# Minibinder substitutions against a KaiC-like protein

Our target was a KaiC-like domain-containing protein from Thermococcus.

Target sequence: MDKEVREFEKILDGIKFGESVMVEYSGYSVPAEGLYHLVKWAKEKGHKVVIVDILDTLYLYYQHIKLYGKDAEILNDVTVVKIGGRFKVGNVAGRINITGPTIGERAFSEVYQDIVNDGNVVTIVLGLAKLMMLYADSKKDILNIVNIILSYIGDEKVKGFHFINRDLMKEVSPYIIPLIAELMTTVIKIERVDGVSMMRVVRSLNPNIEKLELKLS

Starting minibinder: MEAYLTEEEREEAREFIADLREKLEENKDDPSFSPGSPRMRVYMELAKLFFPDFADEFDALAS

The two are predicted to dock like this:
């Protein structure tokens, strides 16, 4: 077993149900290896994997995992809640249209609660920054999206992982990431350092994983 | 003190606040919506940054 994979699993093993994790990354590439290992770990632990797929972001991860030389078929049986977009990956259990104000709170809740109802869930949110960019001209809509995110923090049925492109999110508002991070129990940053993708636990309420660093590629 | 918002943004803020009051009433038994909760503190802080002309109304909602 790769030393880096063991260290990543140590970080993930330190996340308890009810915790929310921010995974922020920069650049134009999605952190496909991070998603691959997270999903693999969750399945190995017997967790139900639920992906909130915003604007076909999961399809991009799927393509990048294939190009990275990993088994993208690991995504073929995850449960997916789609928010907009067209490309199907995994088992789509519900779909929320983006056709106006962000009215998806009730529609999202009705689909999502049925899916996570029995607990033991790892939920992964992909493409939040894209959603925010779509509504960037409406402060009300941005705040309504934030409210939805905040309403699911602390759900003991779930370990929540929010993948956030920090460059896109900063174009919407410089305040969203810092303020939401105050409610996250762990903040992970994925950065490219000297041509290498590095993962660092920037902050965690779990002292055993605080400040851990590992190479993703 | 000068207003930071256009009239269009002020109308948007009034709609947001009206909707928020309804949501708070609908969820009055949920501790995460209670005044002073970490969730409500973060949310109101962000709302005040987005709609600074309405800071007093957000403070009243969070009290």
């Amino acid at each position: 077993m790769d030393k880096e994979v063991r260290e990543f699993e140590k970080i993930l093993d330190g996340i308890k149900f009810g915790e929310s994790v921010m995974v922020e990354y920069s650049g134009y590439s999605v952190p496909a290896e991070g998603l691959y290992h997270l999903v693999k770990w969750a399945k190995e632990k017997g967790h139900k994997v639920v992906i909130v797929d915003i604007l076909d972001t999961l399809y991009l991860y799927y393509q990048h995992i294939k190009l990275y030389g990993k088994d993208a078929e690991i995504l073929n049986d995850v449960t997916v809640v789609k928010i907009g977009g067209r490309f199907k990956v995994g088992n789509v259990a519900g779909r929320i249209n983006i056709t106006g104000p962000t009215i998806g709170e009730r529609a999202f809740s009705e689909v999502y609660q049925d899916i996570v109802n029995d607990g033991n869930v790892v939920t992964i949110v992909l493409g939040l920054a894209k959603l925010m960019m779509l509504y960037a001209d409406s402060k009300k809509d941005i705040l309504n999206i934030v409210n939805i995110i905040l309403s699911y923090i602390g759900d003991e049925k779930v370990k929540g992982f929010h993948f956030i492109n920090r460059d896109l999110m900063k174009e919407v508002s410089p305040y969203i990431i810092p303020l939401i991070a105050e409610l996250m129990t762990t903040v992970i940053k994925i950065e490219r350092v000297d041509g290498v993708s590095m993962m660092r636990v920037v902050r965690s309420l779990n002292p055993n994983i605080e400040k851990l660093e590992l190479k993703l590629s | 003190m000068e207003a930071y918002l256009t009239e269009e943004e002020r109308e948007e803020a009034r709609e947001f606040i009206a909707d928020l009051r309804e949501k708070l009433e609908e969820n009055k038994d949920d501790p995460s919506f209670s005044p002073g909760s970490p969730r409500m503190r973060v949310y109101m802080e962000l709302a005040k940054l987005f709609f600074p002309d309405f800071a007093d109304e957000f403070d009243a909602l969070a009290s």

Every structure and outcome here was computed, and nothing about binding was measured.

## Step 1: L46R

We began with L46R in the binder's second helix, which was predicted to be strongly deleterious. Leu46 had nestled among the target's Leu143, Val146, Tyr175, Ile176 and Leu179. With arginine, no reliable complex emerged, probably because such greasy surroundings offer little to compensate a buried charge.

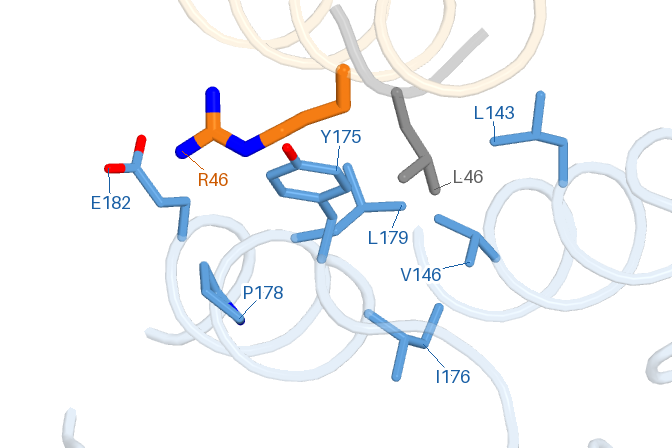
L46R near target Leu143, Val146, Ile176 and Leu179, with the old side chain gray, the new one orange and target residues blue. These views use one predicted model apiece and draw its polar contacts as dashes; the text follows the consensus of the predictions, so the two can differ.

## Step 2: F50V

One turn along, F50V scored far below the parent sequence, our best design so far. Phe50 had rested against target Lys139, Ile142, Leu143, Ser173 and Ile176, with a backbone hydrogen bond to Lys139. The variant could not be placed with confidence. Valine is hydrophobic too, but was presumably too short to fill the space.

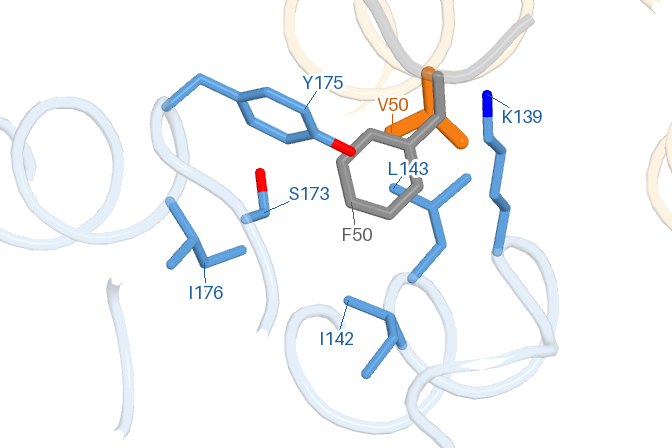
F50V beside target Lys139, Ile142, Leu143 and Ile176.

## Step 3: F16M

In the first helix, F16M was expected to hurt. Methionine still met target Lys140 and Leu143, as the ring had, but binder Glu12 lost its hydrogen bonds to the backbone of target Lys139 and Lys140. The rigid ring may have helped hold this helix in position.

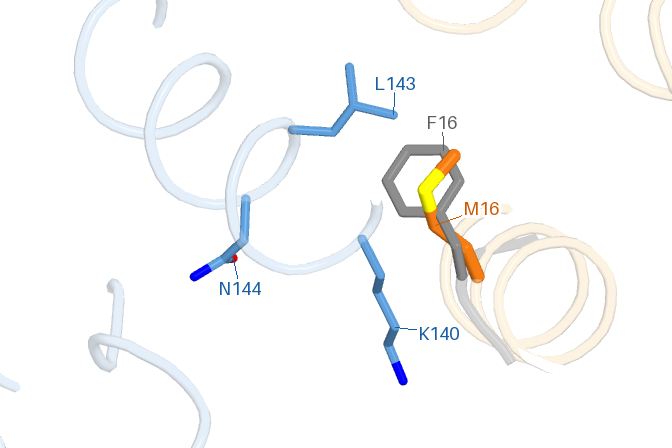
F16M with target Lys140, Leu143 and Asn144.

## Step 4: F50D

F50D was far inferior by the score. The ring's contacts around target Ile142, Leu143 and Ile176 again gave way to an uncertain binding arrangement. Aspartate is charged as well as small, so it probably left the site unfilled while being costly to strip of water.

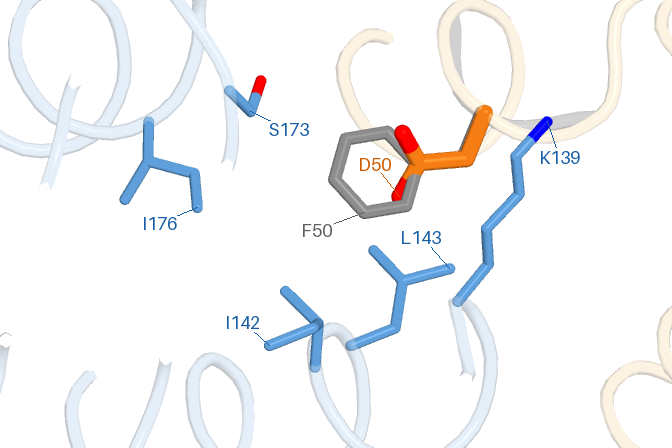
F50D, laid onto the earlier design's pose, near target Ile142, Leu143 and Ile176.

## Step 5: F16M and K23A

Together, F16M and K23A scored below the parent sequence. Met16 kept the ring's partners, and binder Glu12 lost the same hydrogen bonds as before. Alanine also removed Lys23's salt bridge to target Glu105. Since F16M had been unfavorable alone, we could not tell what that bridge was worth.

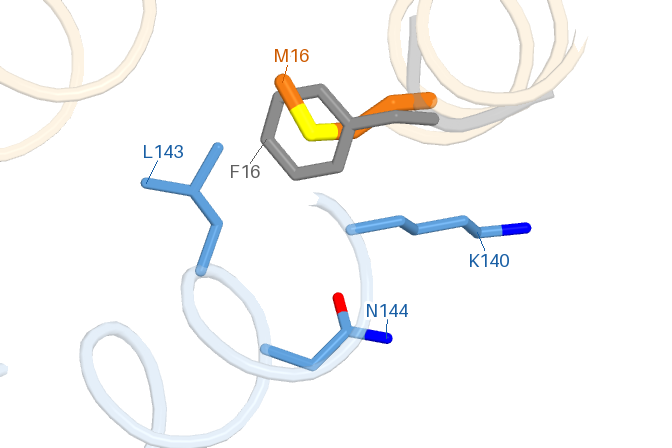
F16M from the paired substitution, beside target Lys140 and Leu143.

## Step 6: R39E

Reversing a charge with R39E was predicted to be deleterious. Arg39, in the second helix, had hydrogen-bonded to target Asn147 and lain along Leu150 and Ser151. Glutamate only grazed Leu150, Ile153 and Leu183, and binder Asp19 lost its salt bridge to target Lys140. Arginine's reach and hydrogen-bond donors seemed better suited here.

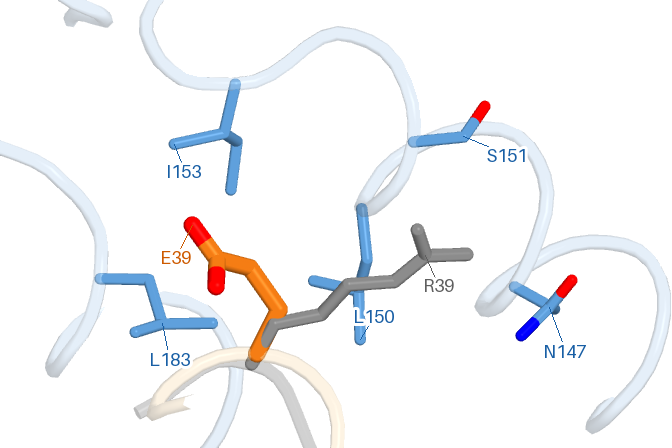
R39E near target Asn147, Leu150 and Ser151.

## Step 7: E8K and L49I

The combination of E8K and L49I was superior by the score and became the parent sequence. Glu8 had made no lasting contact, while Lys8 just brushed target Asp137, an opposite charge. Ile49 leaned on target Tyr175 as leucine had. Nearby, binder Glu15 gained contact with target Lys140 while Glu12 loosened its hold. These shifts offered no clear explanation, and neither substitution could be credited alone.

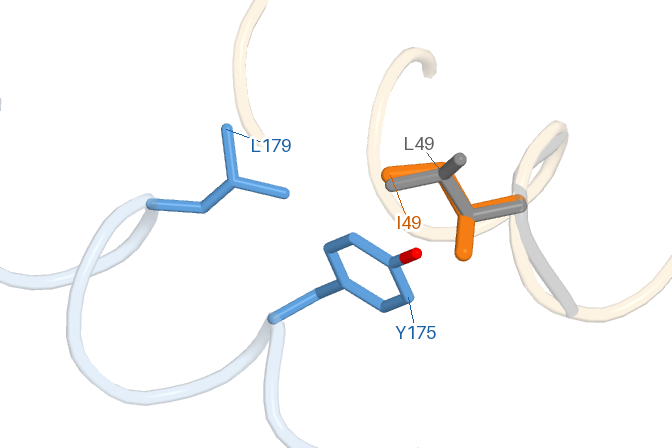
L49I beside target Tyr175 and Leu179.

## Step 8: Y43L

Y43L, in the second helix, was predicted to be beneficial, and we carried it forward. Tyr43 had touched target Leu143, Val146, Asn147 and Leu150 and hydrogen-bonded to the backbone of Leu143. Leucine retained only the Asn147 contact.

Why might less contact help? Binder Ala47 now reached target Leu143, and binder Glu12 regained its backbone hydrogen bond to target Lys140, although binder Asp19 lost its salt bridge there. Perhaps the smaller side chain let the helices settle more comfortably.

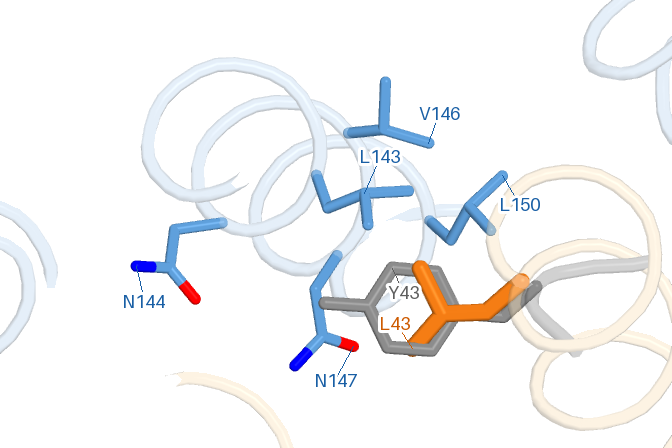
Y43L among target Leu143, Val146, Asn147 and Leu150.

## Step 9: D19E

Lengthening an acid with D19E was predicted to be neutral, so the parent sequence stood. Asp19, in the first helix, now lacked a steady partner, whereas glutamate reached target Lys140 and formed a salt bridge. Binder Glu15 already paired with that lysine, which may be why another acid added little.

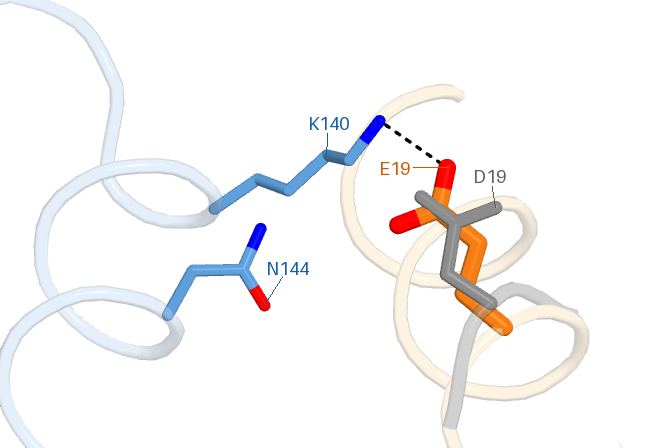
D19E with target Lys140 and Asn144.

## Step 10: F16L and R39G

F16L combined with R39G was inferior by the score. Leu16 preserved the ring's contact with target Leu143. Arg39 had lain against target Leu150, Ser151 and Leu183, but glycine scarcely reached the two leucines. Glycine also tends to destabilize helices, though either substitution could have contributed, as both positions had been sensitive earlier.

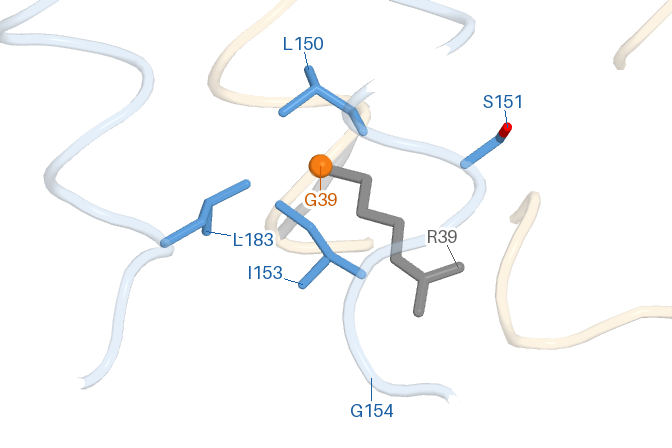
R39G near target Leu150, Ser151 and Leu183.

## Step 11: V42T

V42T scored about level with the parent sequence and was not kept. Threonine resembles valine in shape, and it maintained this second-helix position's contacts with target Leu150, Leu179 and Leu183, although binder Leu46 slipped away from target Tyr175. The site apparently tolerated a hydroxyl.

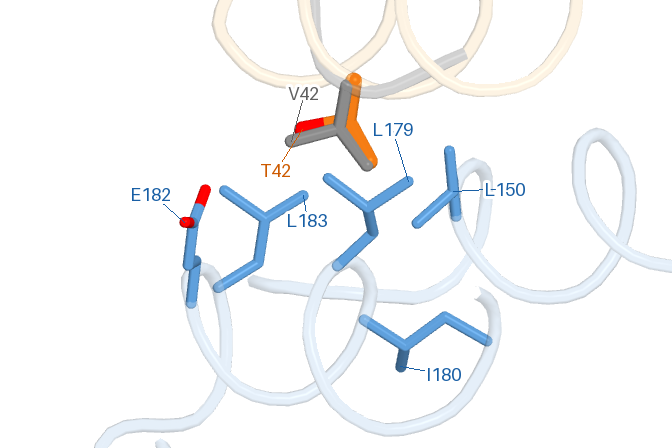
V42T among target Leu150, Leu179 and Leu183.

## Step 12: F33Y

In the loop between the binder's helices, F33Y scored above the parent sequence and replaced it. Phe33 had had no stable target contact, while tyrosine hydrogen-bonded to target Asn147. Binder Arg39 gained a hydrogen bond to that asparagine's backbone, and binder Pro38 met target Leu183. The added hydroxyl plausibly anchored the loop and the start of the second helix.

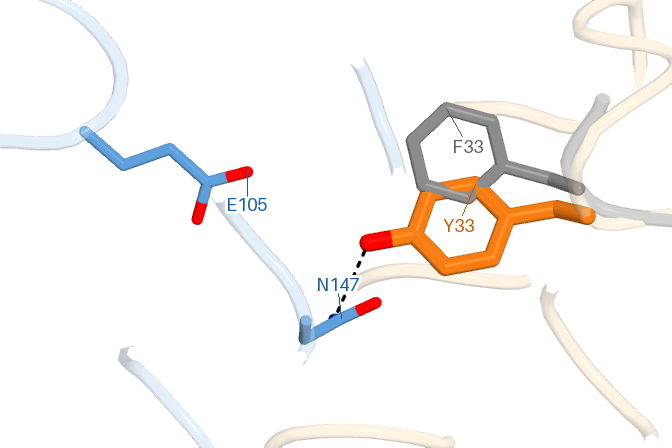
F33Y with target Glu105 and Asn147.

## Step 13: K23W

K23W, in the first helix, was expected to hurt. Lysine's salt bridge to target Glu105 was exchanged for tryptophan's contact with target Asn147. Binder Tyr33 lost its hydrogen bond to Asn147, and binder Pro38 left target Leu183. The bulky ring may have crowded this polar site, undoing the previous step's gains.

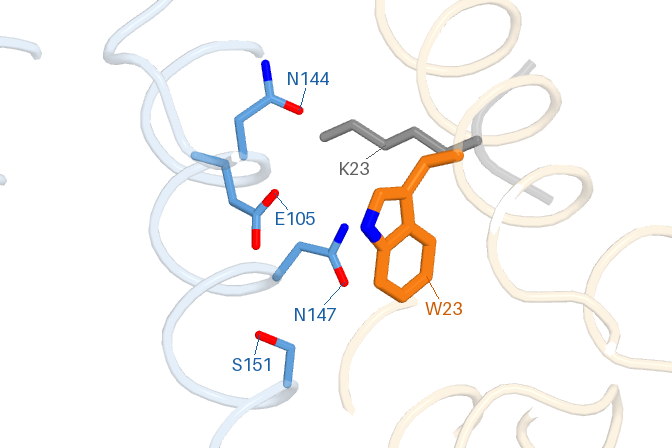
K23W near target Glu105 and Asn147.

## Step 14: D19E

With Tyr33 in place, D19E again scored on a par with the parent sequence and was left out. Glutamate made the salt bridge to target Lys140 that aspartate lacked, but binder Glu12 lost its hydrogen bond to that lysine's backbone. One interaction may simply have offset the other.

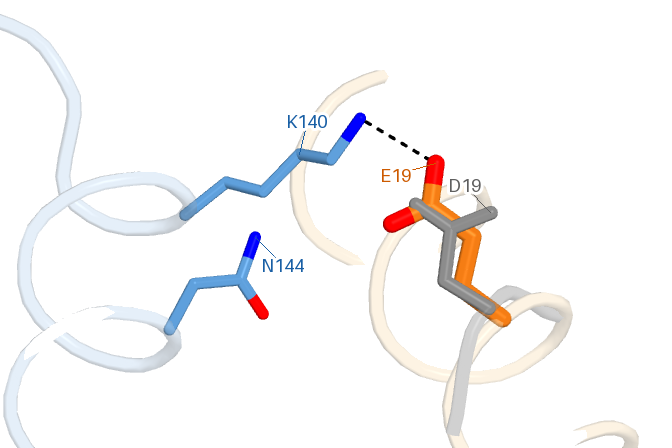
D19E beside target Lys140 and Asn144.

## Step 15: V42T

V42T was also predicted to be neutral in this background, and valine stayed. Both side chains sat against target Leu150, Leu179 and Leu183, with no contacts changing elsewhere. Once more, shape seemed to matter more than a little polarity.

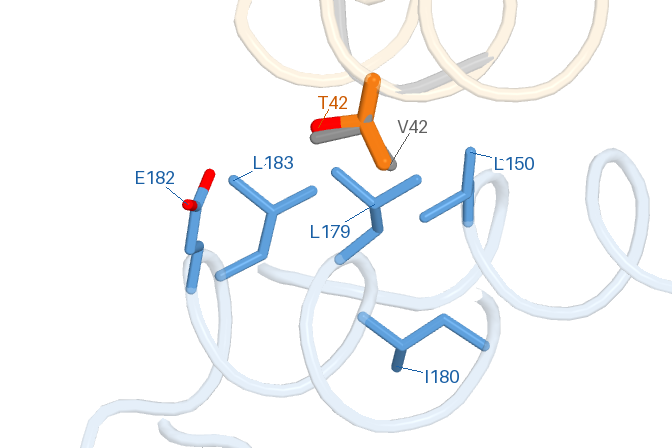
V42T with target Leu150, Leu179 and Leu183.

## Step 16: M1S

At the binder's amino terminus, M1S was expected to make no real difference and was not adopted. Neither methionine nor serine engaged the target consistently, so there was little to gain or lose.

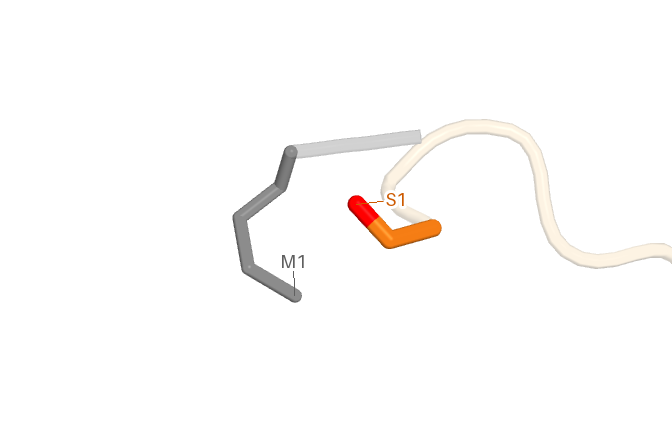
M1S, with the old binder laid onto the new pose and no target residue close enough to draw.

## What the predictions favored

The best design came from step 12 and carried E8K, F33Y, Y43L and L49I. It scored far above the starting design, with a confidently predicted interface.

Final minibinder: MEAYLTEKEREEAREFIADLREKLEENKDDPSYSPGSPRMRVLMELAKIFFPDFADEFDALAS

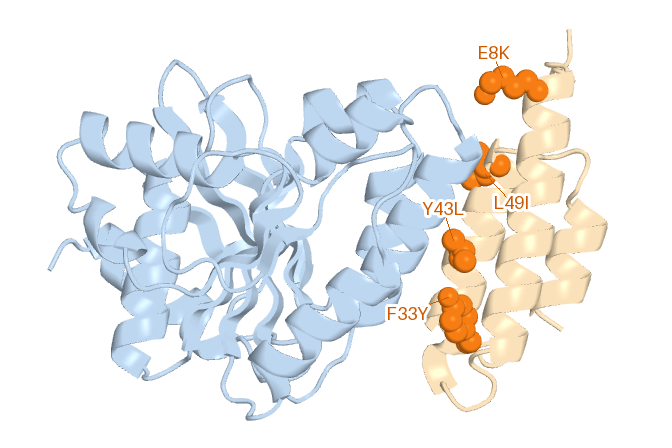
The final complex, with the target pale blue, the binder pale orange and side chains that differ from the start as orange spheres.

So what did this target want? Above all, the predictions favored hydrophobic side chains of the right size along the binder's second helix. Leu46 and Phe50 covered the target patch formed by Ile142, Leu143, Val146, Ile176 and Leu179. Binder position 42 accepted valine or threonine, and position 43 preferred leucine to tyrosine. On the first helix, Phe16 against target Leu143 did better than methionine.

Around that core, the predictions favored well-placed polar groups. Binder Tyr33 and Arg39 hydrogen-bonded to target Asn147, while binder Lys23 and Arg41 paired with target Glu105 and Glu182, respectively. The binder's acidic Glu9, Glu12 and Glu15 met target Lys139 and Lys140, though these acids and Arg41 were never varied.

The changes to avoid, by these predictions, were a charge at binder position 46 or 50, a small side chain at 50, an acid at 39 and a bulky ring at 23. An extra salt bridge from position 19 brought no predicted gain, so a new contact was not enough in itself to make a better design.